A glutamate on a helix gives this site its character, and a second glutamate sits four residues before it on the same helix. Together they set a negatively charged stretch beside greasier neighbors, so a binder has to satisfy charge and bury nonpolar surface at once. The target is 4-hydroxybenzoyl-CoA thioesterase from the PVC group of bacteria, and the binder is an antibody Fv, a paired heavy and light variable domain.

Target sequence: MAHEFKMQRRVEFAETDTAGIVHFSNFFRYMESAEHAFFRSLGLRVHSHSESKIGGWARVNAACTYKSPLRNEDLVDVHLIVREKRTKSFIYDAVFTKQEDGKSIEVAHGSMTTVCIKNRAGDDALEATAIPKEVDALIEAAPPELVAEFLASSGRG

Starting binder, heavy and light variable domains: VH: QVQLQQPGAELVKPGASVKLSCKASGYTSTSSSMHWVKQRPGRGLEWIGRIFTPFDNTAYNEKFKSKATLQVDKPSSTAYMQLSSLTSEDSAVYYCARMDYSGSKTYIYWGQGTTLTVSS VL: QAVVTQESALTTSPGETVTLTCRSSTGAVTTENFVNWVQEKPDHLFTGLIGGTSNRFPGVPARFSGSLIGDKAALTITGGQTEDEAIYFCALLAGTTYVFGGGTKLTVL

The two are predicted to dock like this:
Amino acid sequence: MAHEFKMQRRVEFAETDTAGIVHFSNFFRYMESAEHAFFRSLGLRVHSHSESKIGGWARVNAACTYKSPLRNEDLVDVHLIVREKRTKSFIYDAVFTKQEDGKSIEVAHGSMTTVCIKNRAGDDALEATAIPKEVDALIEAAPPELVAEFLASSGRG
Amino acid sequence: QVQLQQPGAELVKPGASVKLSCKASGYTSTSSSMHWVKQRPGRGLEWIGRIFTPFDNTAYNEKFKSKATLQVDKPSSTAYMQLSSLTSEDSAVYYCARMDYSGSKTYIYWGQGTTLTVSS
Amino acid sequence: QAVVTQESALTTSPGETVTLTCRSSTGAVTTENFVNWVQEKPDHLFTGLIGGTSNRFPGVPARFSGSLIGDKAALTITGGQTEDEAIYFCALLAGTTYVFGGGTKLTVL
């Protein structure tokens, strides 16, 4: 059972603004790519297609609080945690850090809620569905103590 | 299983500093907290603080903020607690206790303790 | 700073149910305090029993259970055994710091 995932990525020039700082919106893309990498690390796919059906995960909420800037060529660690697992959804937190002069610096804290979706029978409308068995068997919510540590690191309670 | 190894004893002079070690062996989770606890005879347990990996952020009991400094050397899986300006009040047994989160469950592992004697 | 209070000593008999309590000076104990119960046996042998108020750690006997009773946290030993003779500490998270109680010496006669 997995409840957390860590990856590192390098900030690309195209992600920065004229002040040389990563545009705030890219953090949501960083969280999404971390979710995809988490699924891949478990042999899962976030998005699936069948002959006439689409399976996947929709973002229904996302937020990010920023503490320190990221600049071009910075190496950022993305620490993803499953805060909550529901029948049809996950709530994630992501803590972004960088190393600066041998010290770990918190850059940002994000959260997102994802809902498992499929095509509704008969008209291809998307509807919420229960987490698939293969995902349910491999992904679990983190222990409450670990969630509290992630929240404490962000400086929010 | 995680096992924690601490030196059995340390003898130091008043006014000095000491760096107590706690080496983790066996499989450890990606995220973990190393807690440090003081025990004096007949006085129960005092929580000193903890350091959380991977962020290396710390929290301290206010009583110990100016006394203790917590560190982790990730390559060696060794946590350290430095105690400064030692006095006889610092003579105690010091434990490390590690919270691990393998398999989405919380596990606690205790070291055997280091007996610190501060003697003139 | 919070002060955490426990019974100094309790006596029970094999097969009896005993409840140890853990009270905070700052108010009622809640699930946000992530109460931990730790057992100390001779030669400084510490074993975590309960975390997060009621979560029994893997390998801990089922006779140990954690709960909230009124304003206090509680460790209940249902059908106590002679090997349960030990000192039991609670610790609770107050803000960002843990505070230990004074410990309860449980004697099993």

The two glutamates are E149 and E145. Residues with the prefix H: or L: belong to the binder's heavy or light chain, and those without a prefix belong to the target. Numbering runs sequentially along each chain as shown, not by an antibody scheme.

Every structure and every binding outcome here was computed, with a model's own rating of the interface standing in for any measurement. Whether any of these designs really binds is unknown.

In the starting model, H:R50 formed a salt bridge with E149, and H:S33 hydrogen-bonded to it. H:F55, in CDR-H2, reached a nonpolar patch around V95 and F150, while H:Y101, in CDR-H3, lay against P143, E145 and L146. Each step below tried one or more replacements on the template, meaning the best-ranked design so far. A replacement was carried forward only if the new design ranked above the template.

Step 1: L:Y98R

L:Y98R, in CDR-L3, was likely a setback, a plain one by prediction, and the starting design stayed the template. Y98 had made no steady contact with the target. R98 formed a salt bridge with E145, as opposite charges would allow. Elsewhere, however, H:S104 lost its hydrogen bond and packing with H3, and L:G52 lost its backbone hydrogen bond to E145. The new charge pair perhaps did not repay those losses.

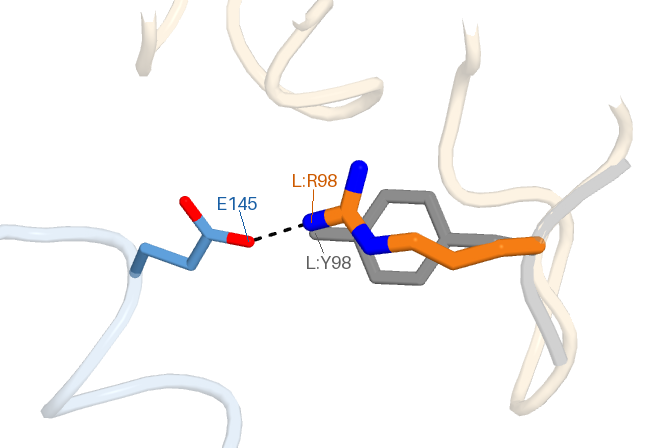
Close-up of L:Y98R, with the old side chain in gray, the new one in orange and the target's E145 in blue. The close-ups each come from a single predicted structure, whose polar contacts are dashed; the text counts only contacts that most of the models share.

Step 2: H:F55I and H:N57V

Following H:F55I and H:N57V, both in CDR-H2, predicted binding to the target was greatly reduced, so the template did not change. F55 had packed on H79, V95, T97, F150 and S153. I55 kept only V95 from that group, though its backbone gained a hydrogen bond to the target's S104. V57 packed on S153, which N57 had only grazed. H:Y101 also lost P143, and H:S104 again lost H3. Isoleucine is smaller than phenylalanine and not aromatic, which may explain the thinner coverage, but the two replacements were not tested apart.

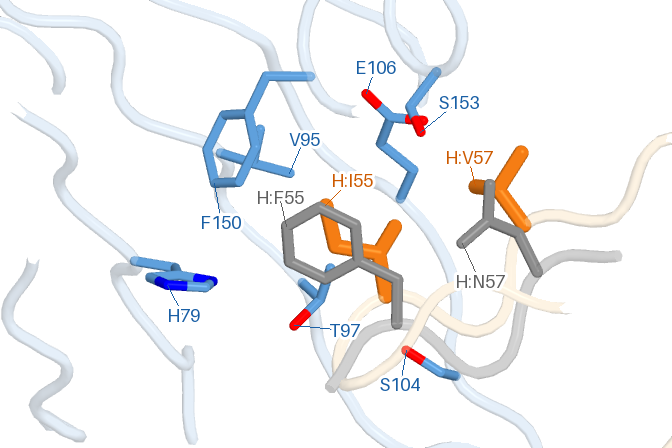
Close-up of H:F55I and H:N57V with the target's H79, V95, T97, S104, E106, F150 and S153.

Step 3: H:F52L, H:N57L and L:Y98R

Introducing H:F52L, H:N57L and L:Y98R into the binder was predicted to raise its affinity for the target, a plain gain, and all three entered the template. In CDR-H2, L52 kept the packing of F52 on E149 and F150 but gave up L146. L57 packed on H79, V95, F150 and S153, where N57 had barely met S153. R98 now formed salt bridges with both E145 and E149.

The binder also shifted on the target. H:S31 gained a hydrogen bond to H3, and H:R50 gained hydrogen bonds to S153 and to the backbone of E149. In exchange, H:T30 lost E4, H:S31 lost L146, and H:S33 lost its hydrogen bond to E149. A nonpolar leucine probably suits the patch near V95 and F150 better than a polar asparagine does. No single replacement can claim the gain, and R98 had ranked worse on its own in step 1, so its value seems to depend on its surroundings.

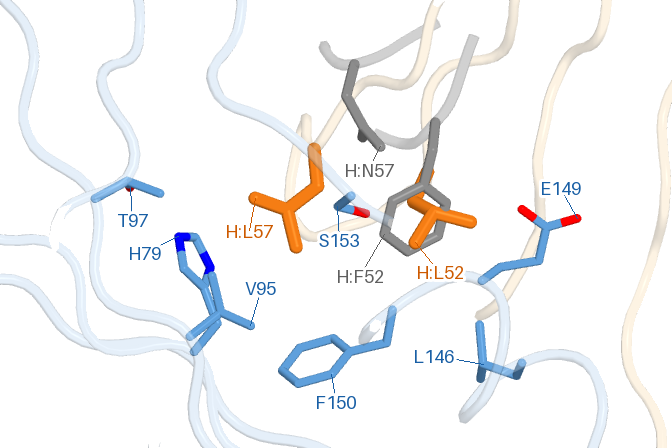
Close-up of H:F52L and H:N57L with the target's H79, V95, T97, L146, E149, F150 and S153.

Step 4: L:R98L

L:R98L was likely a setback, and a large one by prediction, so R98 stayed in the template. The arginine had bridged E145 and E149. With leucine there, the model gave no pose reliable enough to read contacts from. Because this was the only replacement, it isolates the position: in this template, R98 appears to matter a great deal. The likely reason is charge, since leucine has none to offer two glutamates.

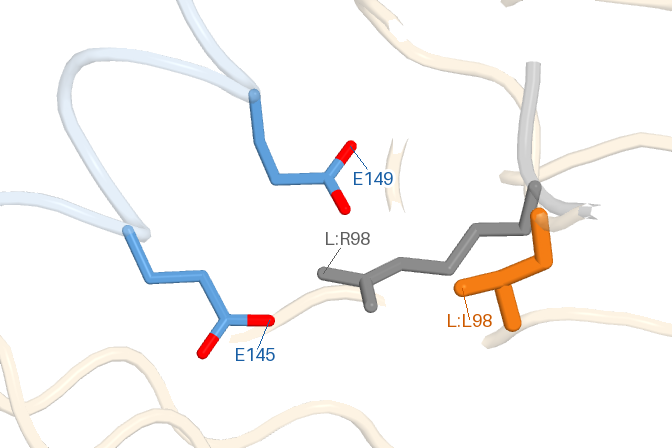
Close-up of L:R98L, laid onto the earlier design's pose, with the target's E145 and E149.

Step 5: H:L52F, H:L57N and H:Y107F

Following H:L52F, H:L57N and H:Y107F, predicted binding to the target was greatly reduced, and the template was kept. The first two restored starting residues in CDR-H2, while the third lay in CDR-H3. F52 packed on L146, E149, F150 and S153, more residues than L52 had touched. N57 kept only S153, by packing and a hydrogen bond, and lost H79, V95 and F150. Position 107 had no steady contact before or after.

The pose shifted as well. H:S31 gained a backbone hydrogen bond to E4 and packing on L146, and H:S33 regained its hydrogen bond to E149. H:S31 lost H3, and H:R50 lost its hydrogen bonds to S153 and the backbone of E149. The polar N57 may have served the nonpolar patch poorly, but the trio cannot be untangled.

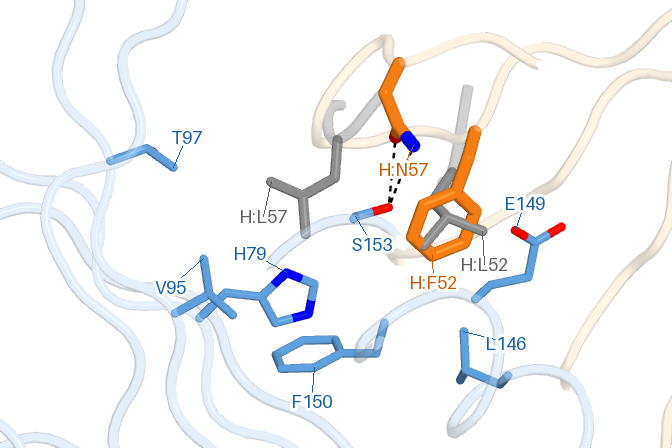
Close-up of H:L52F and H:L57N with the target's H79, V95, T97, L146, E149, F150 and S153.

Step 6: H:L57D, H:Y101L and L:F34R

Introducing H:L57D, H:Y101L and L:F34R into the binder was predicted to lower its affinity for the target by a large margin, and none was carried forward. The template's L57 covered H79, V95, F150 and S153. Its Y101 packed on P143, E145 and L146, and its F34, in CDR-L1, on P144, E145 and A148. No trustworthy pose emerged for the variant, so the new contacts are unknown. A charged aspartate in place of L57 would be expected to sit badly near V95 and F150, though the blame cannot be divided among the three.

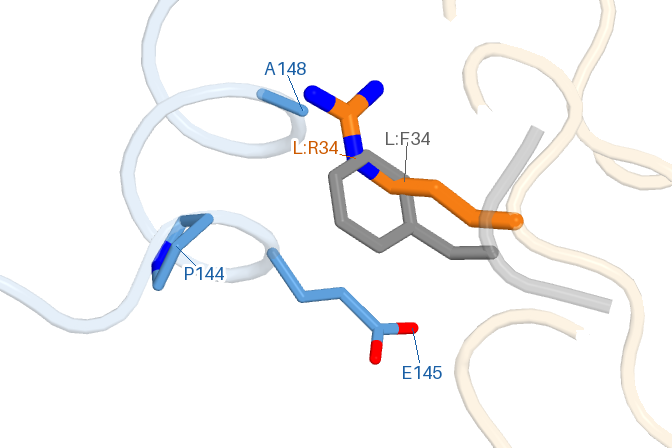
Close-up of L:F34R, laid onto the earlier design's pose, with the target's P144, E145 and A148.

Step 7: L:L93R

L:L93R, in CDR-L3, was likely a setback, plain rather than large by prediction, and L93 stayed. Leucine had packed on A148. Arginine kept that packing and added a hydrogen bond to the backbone of A148 and a salt bridge with E149. Yet the pose shifted, and H:R50 lost both its packing on E149 and its hydrogen bond to that residue's backbone. H:S31 lost H3 but gained L146, and H:P54 gained K6 and H79. Perhaps another positive charge near E149 competed with H:R50 instead of adding to it.

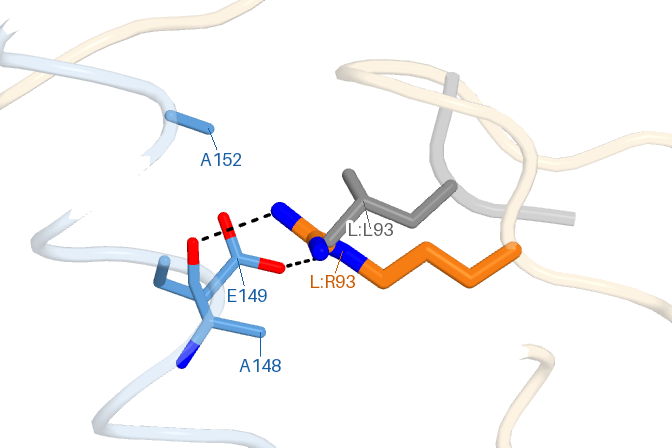
Close-up of L:L93R with the target's A148, E149 and A152.

Step 8: H:L52S, H:S102R and L:L93I

Following H:L52S, H:S102R and L:L93I, predicted binding to the target was greatly reduced, and the template stood. S52 merely brushed L146, where L52 had packed on E149 and F150. I93 touched E145, A148 and E149 only lightly, in place of leucine's firmer packing on A148. Position 102, in CDR-H3, had no steady contact either way. H:F55 gained F5 and K6 but lost F150, H:A59 gained S153, H:P54 lost E4, and H:Y101 lost E145. Serine is small and polar, which may have left the greasy surface near L52 uncovered, but three changes came at once.

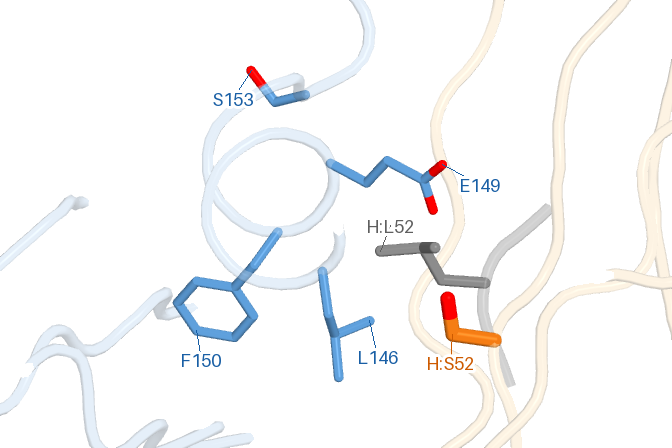
Close-up of H:L52S with the target's L146, E149, F150 and S153.

Step 9: H:T58L, H:A59G and L:F34Y

Introducing H:T58L, H:A59G and L:F34Y into the binder was predicted to keep its affinity for the target about the same, so the template was left as it was. At position 58, late in CDR-H2, the backbone-to-backbone hydrogen bond with S154 survived the change. A59 had only grazed A152, and G59 made no steady contact. Y34 kept the packing on P144, E145 and A148 and added a hydrogen bond to the backbone of P144. Tyrosine is aromatic like phenylalanine, which probably let it fill the same role.

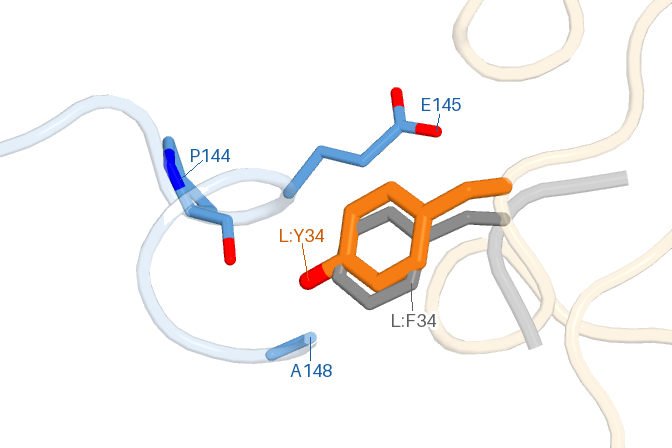
Close-up of L:F34Y with the target's P144, E145 and A148.

Step 10: H:Y101D, L:N36D and L:G95R

H:Y101D, L:N36D and L:G95R were together likely a setback, a large one by prediction, and the template held. Y101 had packed on P143, E145 and L146. N36, in CDR-L1, had just touched E145, and G95, in CDR-L3, had just touched A152. The variant had no dependable pose, so its contacts cannot be described. Two new negative charges close to E145 would be expected to repel it, but the effects remain unseparated.

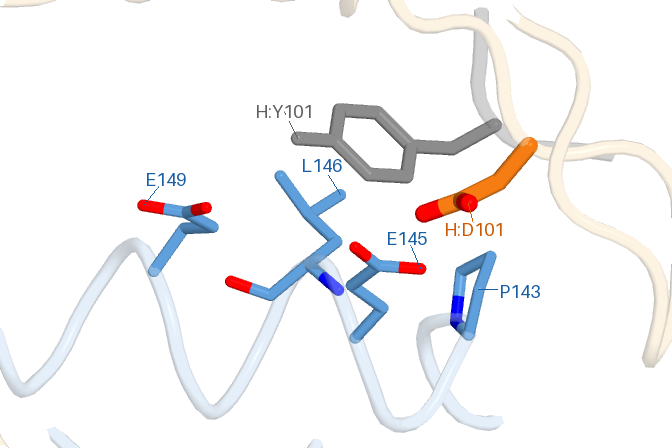
Close-up of H:Y101D, laid onto the earlier design's pose, with the target's P143, E145, L146 and E149.

Step 11: H:D56G and L:L93F

Following H:D56G and L:L93F, predicted binding to the target was enhanced, plainly, and both joined the template. D56, in CDR-H2, had only skimmed K6, and G56 made no steady contact. F93 kept A148 and extended to A152, as a larger side chain might. H:F55 gained F5 and K6 but lost H79 and F150. H:T58 gained a hydrogen bond to the backbone of S154, and H:P54 lost E4. F93 shows the clearer new contact, but the pair was never split.

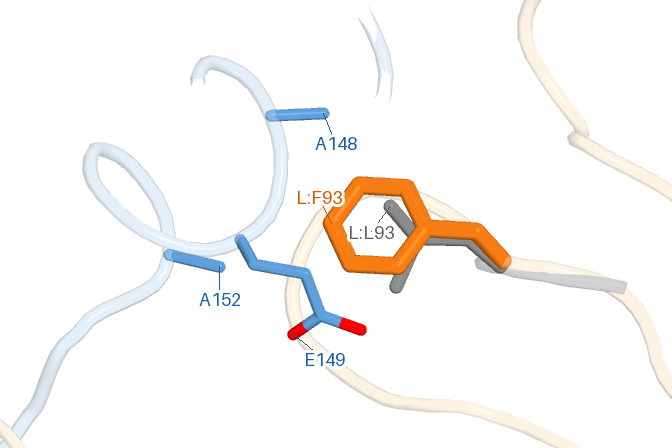
Close-up of L:L93F with the target's A148, E149 and A152.

Step 12: H:Y101N

Introducing H:Y101N into the binder was predicted to lower its affinity for the target by a large margin, so Y101 remained. Tyrosine had packed on E145 and L146, whereas asparagine packed on P143 instead. The pose moved: H:S31 lost H3, H:L52 lost L146, and H:F55 traded E4 for D77 and H79. H:P54 gained K6. As a lone replacement, this one points straight at Y101, whose large aromatic ring asparagine probably cannot replace.

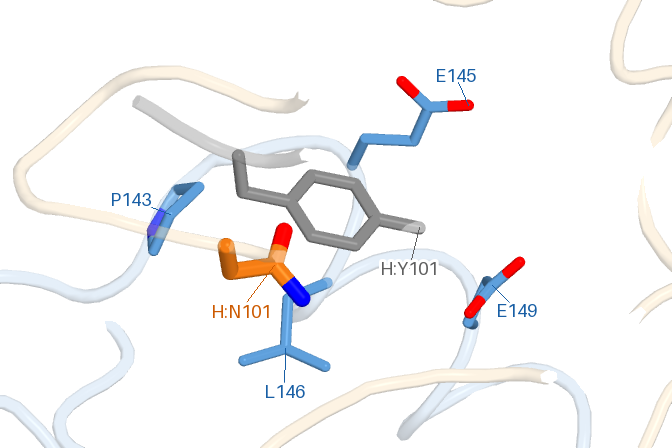
Close-up of H:Y101N with the target's P143, E145, L146 and E149.

Step 13: H:P54N

H:P54N, in CDR-H2, was likely an improvement, a plain one by prediction, and N54 entered the template. Proline had barely met E4, while asparagine packed on it and hydrogen-bonded to it. H:F55 gained a backbone hydrogen bond to K6 and packing on H79 and F150, though it lost F5. H:T58 lost its hydrogen bond to the backbone of S154. A polar side chain facing a glutamate is a plausible reason for the gain.

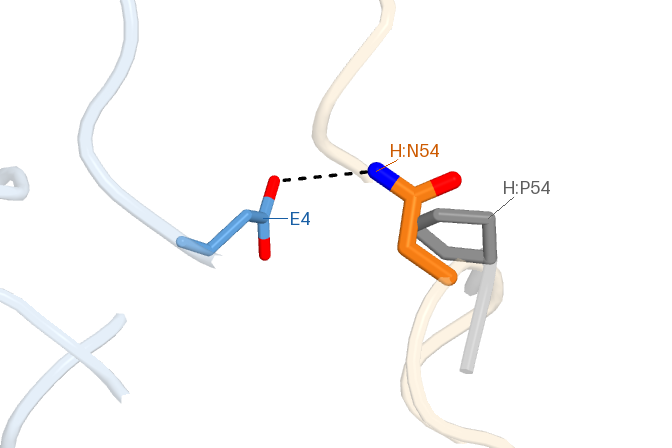
Close-up of H:P54N with the target's E4.

Step 14: H:T58N and L:F34Y

Following H:T58N and L:F34Y, predicted binding to the target was essentially unaltered, and the template stayed. N58 formed a backbone-to-backbone hydrogen bond with S154, where T58 had only brushed S153. Y34 kept P144 and E145 but lost A148. As in step 9, an aromatic residue at L:34 was probably enough to hold most of the contact.

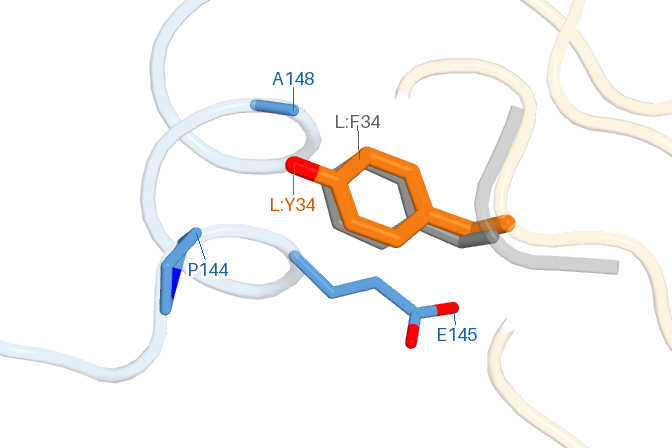
Close-up of L:F34Y with the target's P144, E145 and A148.

Step 15: H:N54V, H:L57F and L:F34S

Introducing H:N54V, H:L57F and L:F34S into the binder was predicted to lower its affinity for the target by a large margin, and the template was kept. V54 packed on K6 and lost both contacts with E4. F57 held V95 and S153 and added T97 and E106, but gave up H79 and F150. S34 scarcely met A148. In a shifted pose, H:F55 gained D77 and backbone hydrogen bonds to Q99 and the target's S104, while H:S31 lost H3 and H:L52 lost L146 and E149. Valine cannot hydrogen-bond to E4 through its side chain, which may be part of the cause, but the three changes were not separated.

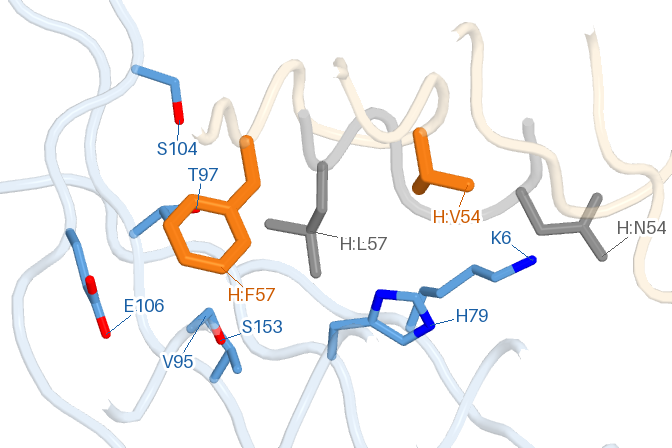
Close-up of H:L57F and H:N54V with the target's K6, H79, V95, T97, S104, E106 and S153.

The best design overall was therefore the one from step 13, predicted to bind far better than the start. It carries H:F52L, H:P54N, H:D56G, H:N57L, L:L93F and L:Y98R.

Final binder, heavy and light variable domains: VH: QVQLQQPGAELVKPGASVKLSCKASGYTSTSSSMHWVKQRPGRGLEWIGRILTNFGLTAYNEKFKSKATLQVDKPSSTAYMQLSSLTSEDSAVYYCARMDYSGSKTYIYWGQGTTLTVSS VL: QAVVTQESALTTSPGETVTLTCRSSTGAVTTENFVNWVQEKPDHLFTGLIGGTSNRFPGVPARFSGSLIGDKAALTITGGQTEDEAIYFCALFAGTTRVFGGGTKLTVL

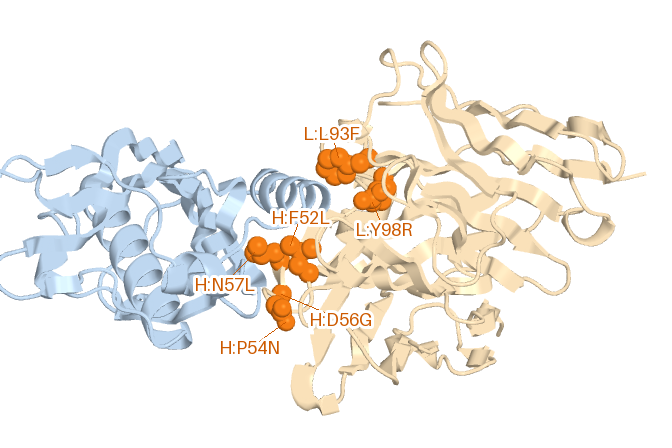
The whole final complex, with the target in pale blue, the binder in pale orange and the side chains that differ from the start as orange spheres.

What this target wants from a binder

The predictions favor answering the two glutamates with a few well-placed positive charges. L:R98 bridges both, and losing it alone was costly, although it did not help in the original setting. H:R50 holds E149 too, and a further arginine at L:93 ranked worse.

They also favor an aromatic residue at H:101. Asparagine alone was a large loss there, and leucine and aspartate fell within groups. L:34 accepted phenylalanine or tyrosine, while arginine and serine appeared only in groups that did poorly. At L:93, phenylalanine came with a gain, though alongside H:D56G.

Around V95 and F150, the best design uses leucine at H:57 and keeps phenylalanine at H:55. Asparagine, aspartate, valine and phenylalanine at H:57, and isoleucine at H:55, all appeared in losing groups, so each one's share is uncertain. Leucine at H:52 is likewise favored only as part of a set.

At H:54, asparagine suits E4, and this gain was isolated. H:58 looks tolerant, perhaps because its contact with S154 can run through the backbone. What to avoid, on this evidence, is removing the charge at L:98, shrinking the aromatic at H:101, or crowding E149 with extra arginines.